A tyrosine on a β-strand, flanked by a phenylalanine, a leucine and a methionine, marks the binding site on this target, a MoaD/ThiS family protein from Methanomicrobiaceae. Charged residues and a tail ending in two glycines border the patch.

Target sequence: MVSIEITVFARFKETFGGLRKLEISEDKCRDFSVKDALLKLCSETEGGYEVLFDSDEEILDSVLLMHNKKRISAGDADDIIIQDGDGIVLYPPVSGG

Starting design, a 92-residue minibinder: PNEDKPVDEDSLQAALEMIDYVLSDHEKYVKAQKKKKKKSKAEKKRSKELAKIIKQIKALFKIYKINGYYVRKEAREIQRLGFKFFEILSEQ

In silico complex, binder last:
Amino acid sequence: MVSIEITVFARFKETFGGLRKLEISEDKCRDFSVKDALLKLCSETEGGYEVLFDSDEEILDSVLLMHNKKRISAGDADDIIIQDGDGIVLYPPVSGG
Amino acid sequence: PNEDKPVDEDSLQAALEMIDYVLSDHEKYVKAQKKKKKKSKAEKKRSKELAKIIKQIKALFKIYKINGYYVRKEAREIQRLGFKFFEILSEQ
Repeated sequence: MVSIEITVFARFKETFGGLRKLEISEDKCRDFSVKDALLKLCSETEGGYEVLFDSDEEILDSVLLMHNKKRISAGDADDIIIQDGDGIVLYPPVSGG
Repeated sequence: PNEDKPVDEDSLQAALEMIDYVLSDHEKYVKAQKKKKKKSKAEKKRSKELAKIIKQIKALFKIYKINGYYVRKEAREIQRLGFKFFEILSEQ
């Protein structure tokens, strides 16, 4: 069993409720990307998809991502395979003012 | 025109939550460092870099305590410092 942590900030807390733990069977995680983890989170959360993804299943530019405390791009999210104990951060861009 | 209007509520909450996240993780880091008998020159430098960021984060939090809001420059600086803090923490 692979366990990951997803930490959310600001408006993402309203949708996802805060710190989330996802568990994935080991036989499924060989090709399980960061993007796949976000899709799984959205499948478990009403309204999650519209907050993170566009109509083409691409992560919105308005979502800042970290994987294991390193900033990553939306493109990187599809290429990075999840490992046990990984952390993901969702952070909004600065708006207003 | 004045560019120094408050950021929206979402950006303010993100900044305050980042401050809390950084300060909490720094406390864990400091506790872990106390258990080490020897520290390399690189580790001492890393500890100083993290402490410098913490000073800046605390100064930015004081601005919030006085004003009750952040402007765009301040919220962006908190974001930059937070991501930099975690990037440095992730180095070996």

All structures and binding outcomes here were computed from modelled interfaces, and none was measured. The binder met the site with its first and third helices and its N-terminal loop. Each mutant carried several swaps in the binder and was compared with the working design, the best so far.

## Mutant 1: E3F, A14V

Binder E3 had no steady contact, while A14 lay against target Y91 and P92, its backbone hydrogen-bonded to Y91. With these swaps, predicted association deteriorated. F3 stayed clear. V14 reached target F9 but lost the hydrogen bond, and binder M18 and Q79 left the tyrosine, suggesting that the branched side chain displaced the helix.

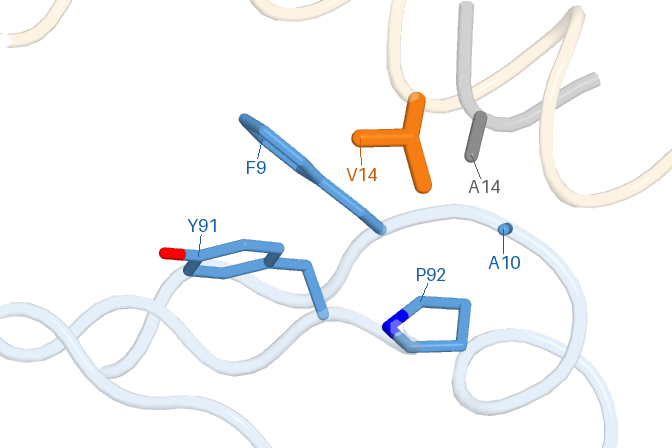
A14V beside target F9, Y91 and P92, with the old side chain gray, the new one orange and target residues blue. Each close-up shows one of several predicted models, with close polar atoms joined by dashes; only those that persist from model to model count as bonds in the text.

## Mutant 2: K5T, A14I

Binder K5 touched target G97, and A14 sat on Y91. The substitutions reduced predicted affinity. T5 lost its contact, I14 traded target Y91 for V94, and binder D10 lost its salt bridge to target R11. Crowding at position 14 was again plausible.

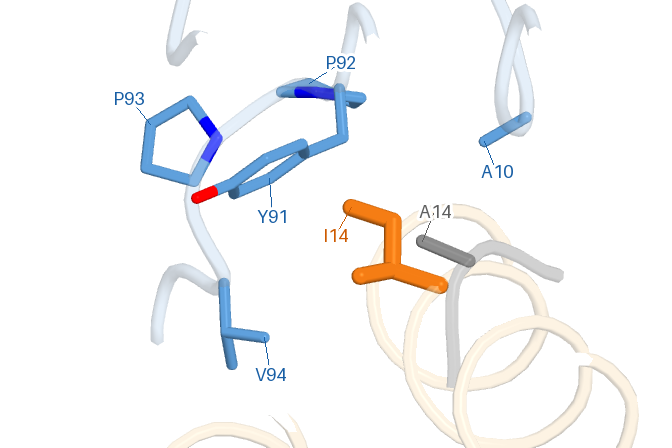
A14I near target Y91, P92 and V94.

## Mutant 3: Q13K, S90A

Binder Q13 rested on target A10, and S90 on target K70. When both swaps were applied, binding was expected to strengthen, and this became the working design. K13 kept the old contact and added a salt bridge to target E14, while A90 only grazed target N68 and K69. The new charge pair was the likelier contributor.

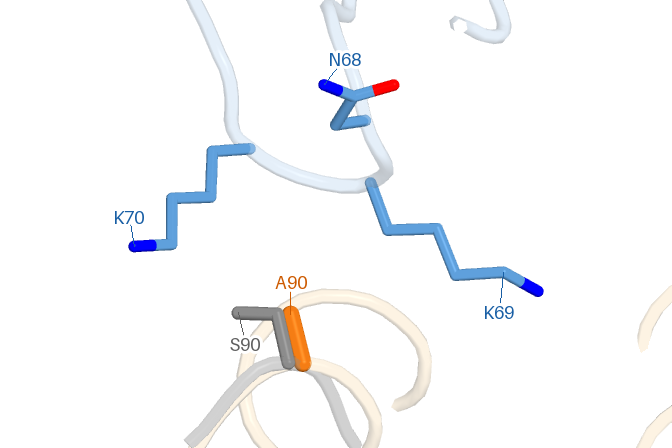
S90A beside target N68, K69 and K70.

## Mutant 4: D8S, L12Q, A15G

Binder D8 hydrogen-bonded to target S95 and touched G96. L12 had no steady partner, and A15 brushed target Y91. This mutant performed better in prediction and was carried forward. S8 added a hydrogen bond to the backbone of target S95, and binder S11 gained one to the same serine. Q12 and G15 made nothing new, so a small hydroxyl side chain probably suited the target's tail.

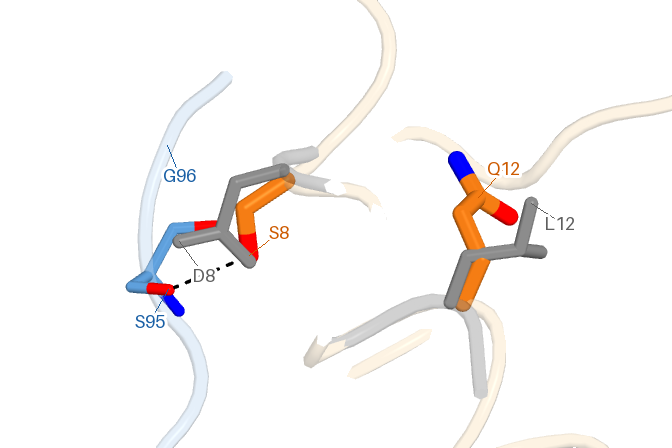
D8S and L12Q, with target S95 and G96.

## Mutant 5: E3L, F86L

Binder E3 had no lasting contact, and F86 leaned on target M66 and K69. Predicted affinity rose, and both swaps were kept. L3 stayed clear, L86 retained both partners, and binder E87 gained a hydrogen bond to the backbone of target R71. The smaller leucine may have let the third helix settle closer.

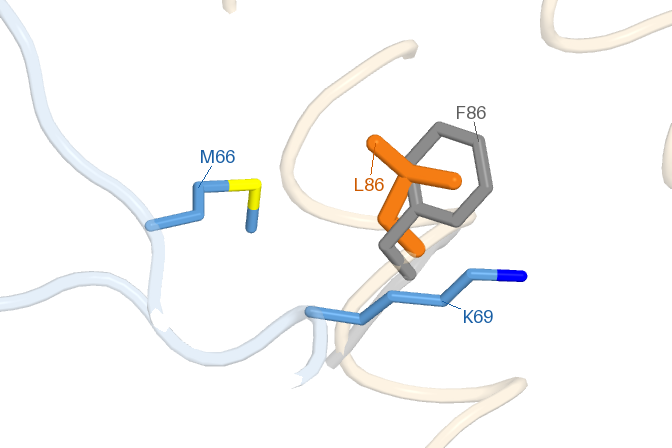
F86L against target M66 and K69.

## Mutant 6: A14L, L86Y

Binder A14 sat on target Y91 and P92, and L86 on M66 and K69. The computed verdict was a large drop in affinity. Y86 kept its partners. L14 spread onto target F9, A10 and V94, but its backbone hydrogen bond vanished, as did the salt bridge from binder K13. Touching more residues apparently did not make up for a poorer fit.

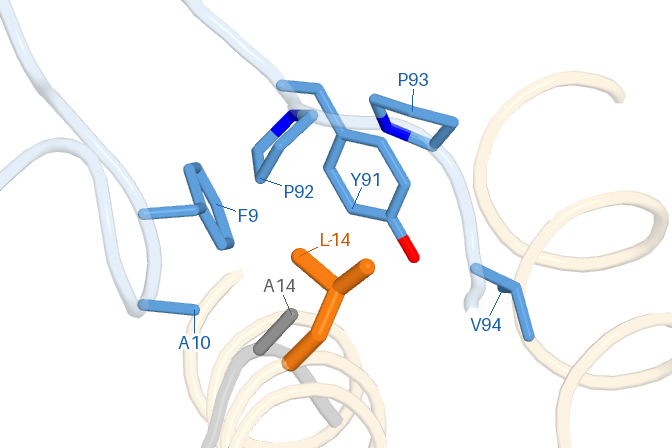
A14L among target F9, A10, Y91, P92 and V94.

## Mutant 7: R72K, Q79R, E87K

Binder R72 hydrogen-bonded to target G96, Q79 lay on L64 and Y91, and E87 touched M66 and bonded to the backbones of K69 and R71. With these swaps, modelled association deteriorated sharply. K72 and K87 lost those hydrogen bonds, and R79 sat close to target R71. Adding positive charge beside an already basic loop probably brought repulsion.

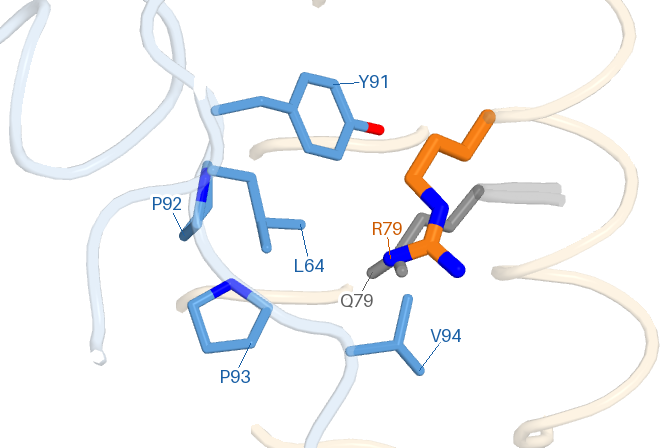
Q79R near target L64 and Y91.

## Mutant 8: K13Q, R72M

Binder K13 paired with target E14, and R72 bonded to the backbone of target G96. The substitutions lowered predicted affinity. Q13 lost the salt bridge, and M72 rested on target V94 and S95 without a hydrogen bond. Either polar loss could have been responsible.

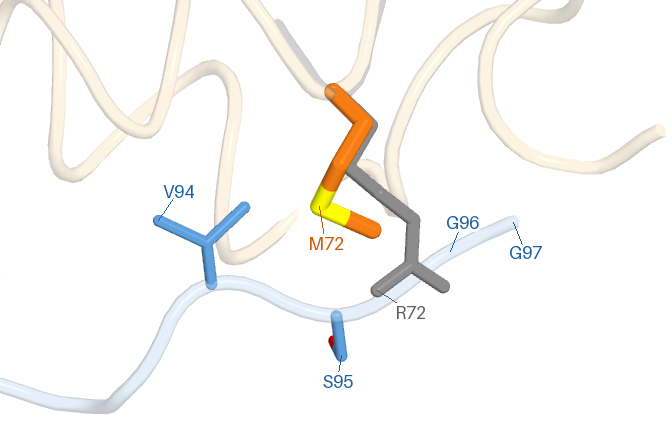
R72M beside target V94, S95 and G96.

## Mutant 9: D10Q, A90S

Binder D10 held target R11 by a salt bridge and a hydrogen bond to its backbone, and A90 touched target K69. With both swaps applied, binding was expected to weaken. Q10 kept the hydrogen bond and added one to target E14, while S90 only skimmed the loop around K69. A neutral amide seemed a poor replacement for the charge pair.

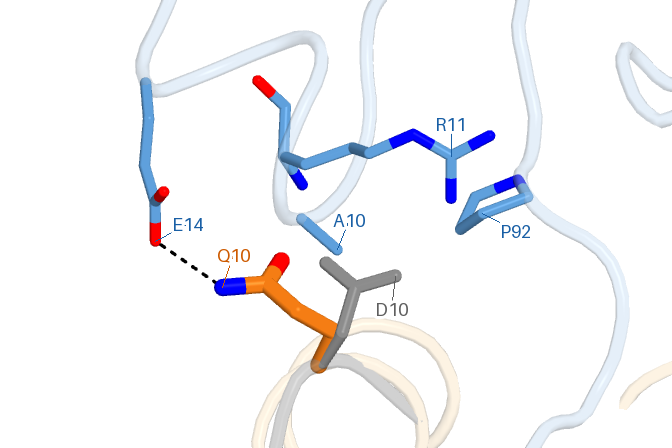
D10Q with target A10, R11 and E14.

## Mutant 10: D10V, A90D

Binder D10 paired with target R11, and A90 lay against target K69. This mutant was predicted to perform far worse than the working design. V10 touched target R11 and P92 but could form neither polar bond, a likely cost. D90 made no salt bridge despite the neighbouring lysine.

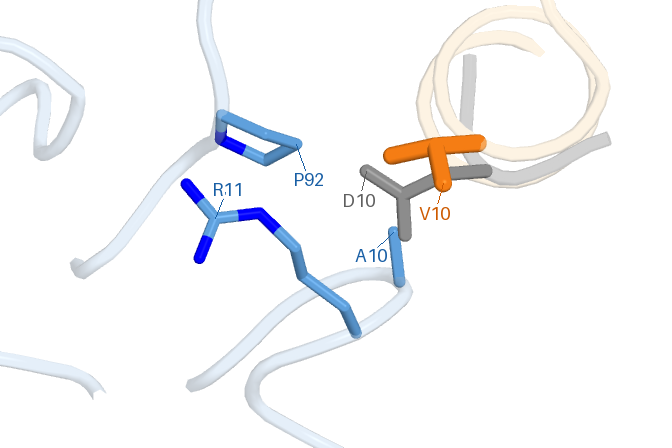
D10V beside target R11 and P92.

## Mutant 11: S8G, A75I

Binder S8 hydrogen-bonded to target S95, and A75 touched target V94. Predicted affinity fell steeply. I75 kept its partner, but G8 hardly met the serine, and binder K5 and P6 let go of target G97. Flexible glycine may have loosened the loop, or isoleucine may have pushed the tail away.

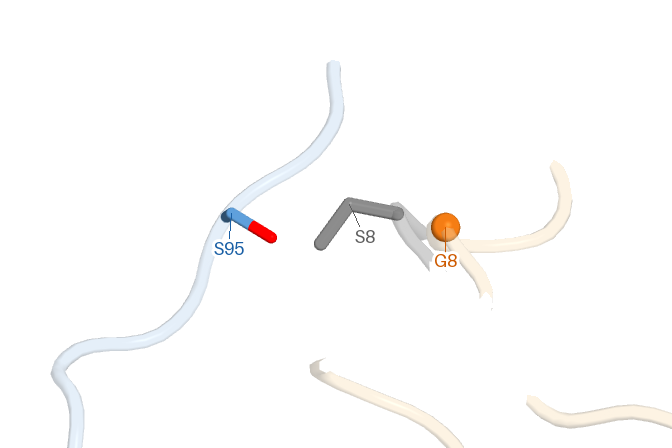
S8G next to target S95.

## Mutant 12: A14F, A90E

Binder A14 lay on target Y91 and P92, and A90 on K69. The calculation flagged a large loss of affinity. F14 touched target F9 and Y91 but gave up P92 and the backbone hydrogen bond, and E90 formed no salt bridge. The ring was probably too bulky for its place.

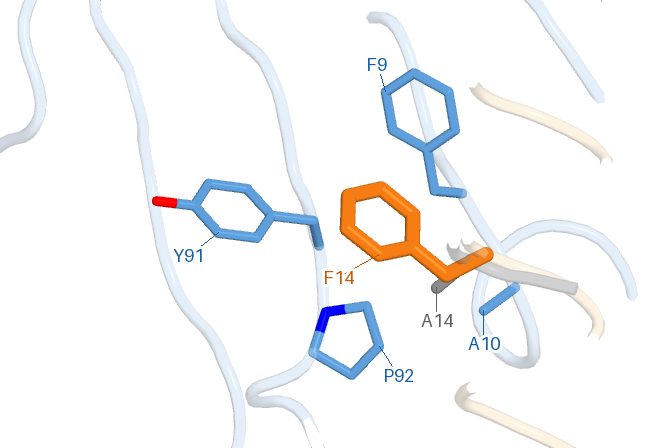
A14F among target F9, Y91 and P92.

## Mutant 13: D25L, E43A, I57L, R76L

Binder D25 formed a salt bridge with target K69, and R76 lay on target V94. E43 and I57, in the second helix, had no steady contact. With these swaps, predicted association improved, giving a new working design. L76 stayed on the valine and binder V7 joined it, while the other new residues stayed clear of the target. A more hydrophobic cover for V94 may have outweighed the lost salt bridge.

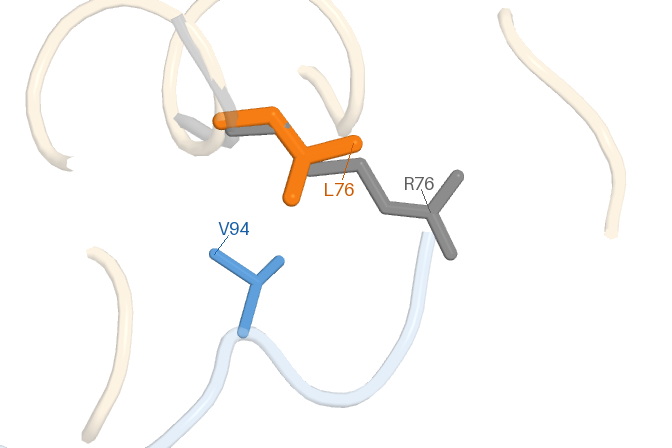
R76L against target V94.

## Mutant 14: A14V, R72I, L86N, A90R

Binder A14 contacted target Y91 and P92, R72 held V94 and G96, L86 touched M66 and K69, and A90 touched K69. The substitutions greatly reduced predicted affinity. The complex could not be modelled with confidence, so contacts offered no explanation.

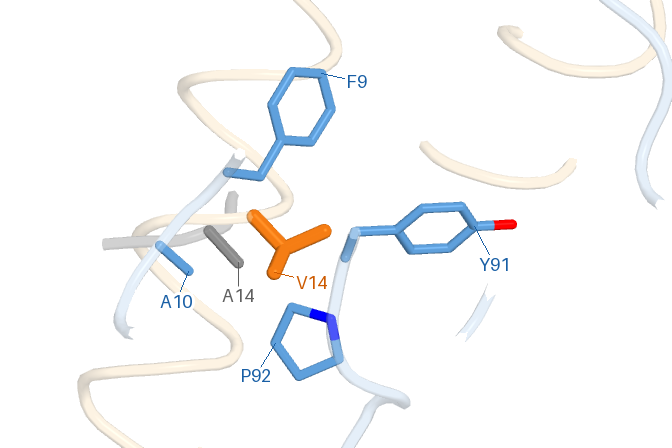
A14V with target F9, Y91 and P92.

## Mutant 15: K5Q, D10N, L86F, A90S

Binder K5 touched target G97, D10 paired with R11, L86 met M66 and K69, and A90 met K69. With all four applied, binding was expected to weaken greatly. F86 and S90 kept their partners, but Q5 lost contact and N10 lacked the salt bridge. Since asparagine nearly matches aspartate in shape, the missing charge was one suspect.

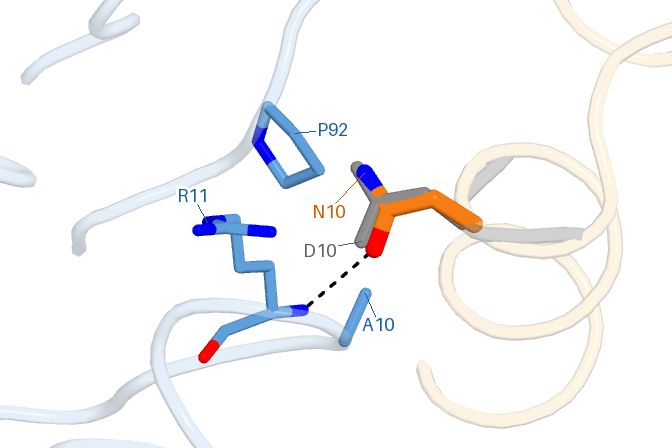
D10N beside target A10, R11 and P92.

## Mutant 16: K13Q, E87D

Binder K13 paired with target E14, and E87 rested on target M66. This mutant fared far worse in prediction. Q13 again lost the salt bridge, and the shorter D87 left the methionine to pair with target K70. That new pair apparently could not offset the losses.

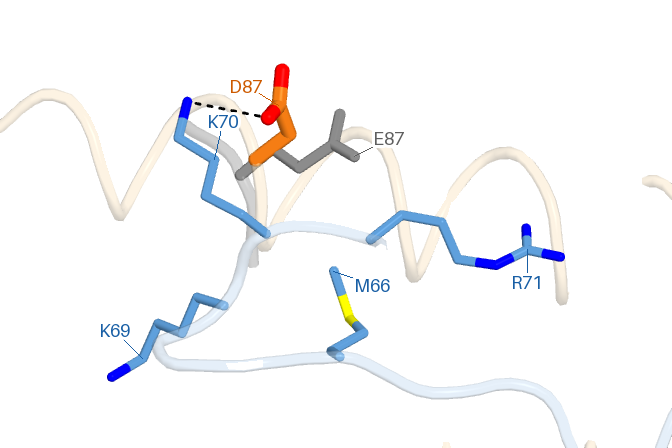
E87D near target M66, K69, K70 and R71.

## Mutant 17: N2P, Y70F

Binder N2 grazed target G97, and Y70 had no steady contact. Predicted affinity stayed about level, and the working design was retained. Neither new residue engaged the target, which probably explained the indifference.

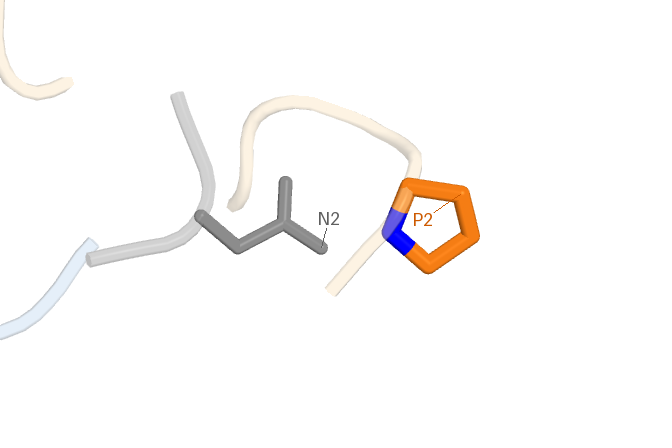
N2P, with the old binder laid onto the new pose and no target residue near enough to draw.

## Mutant 18: V7E, S8N, A14V, A90F

Binder V7 touched target V94, S8 bonded to S95, A14 sat on Y91 and P92, and A90 met K69. The computed result was a steep decline in affinity. No reliable binding arrangement emerged, leaving the cause unresolved.

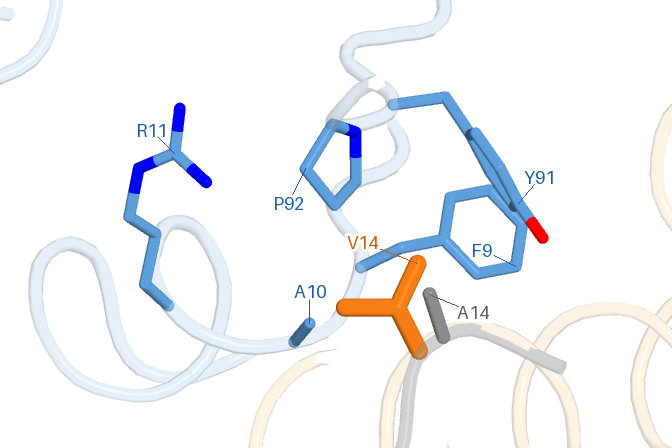
A14V near target F9, Y91 and P92, with the mutant laid onto the earlier design's pose.

## Mutant 19: V7Q, D10W, S11Y

Binder V7 and S11 touched target V94, S11 also bonded to S95, and D10 paired with R11. With these swaps, modelled association deteriorated badly. Q7 lost contact, W10 and Y11 packed without the old polar bonds, and the binder's loop lost its backbone bonds to target S95 and G97. The large rings likely disturbed the seating of the tail.

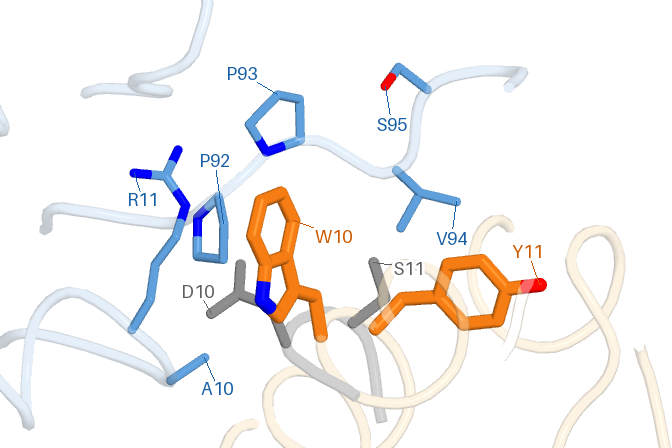
D10W and S11Y beside target R11, V94 and S95.

## What the predictions favored

The best design was mutant 13, which also carried the swaps of mutants 3, 4 and 5. It was predicted to bind far better than the start, with a confidently modelled interface.

Final design: PNLDKPVSEDSQKAGLEMIDYVLSLHEKYVKAQKKKKKKSKAAKKRSKELAKIIKQLKALFKIYKINGYYVRKEALEIQRLGFKFLEILAEQ

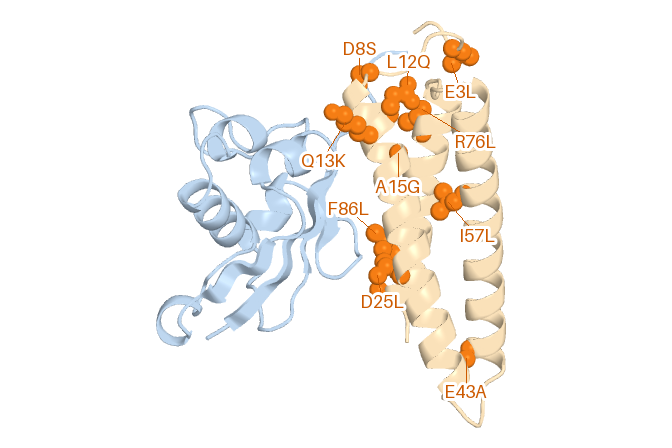
The final complex, with the target pale blue, the binder pale orange and side chains changed from the start as orange spheres.

Because swaps always came in groups, each preference remained an inference. At the centre, the predictions favored alanine at binder position 14, tight against target Y91 and P92. Binder M18, Y21, Q79 and F83, never swapped, covered the surrounding patch. Leucine suited position 86 against target M66, with alanine at 90 beside K69.

At the rim, the predictions favored an acid at binder position 10 for target R11 and a lysine at 13 for target E14. The target's tail was best served by serines at binder positions 8 and 11 for S95, arginine at 72 for G96, and the nonpolar V7, A75 and L76 around V94.

The predictions argued against anything larger than alanine at binder positions 14 or 90, removing the charges at 10 or 13, adding positive charge near target R71, and sacrificing hydrogen bonds along the tail.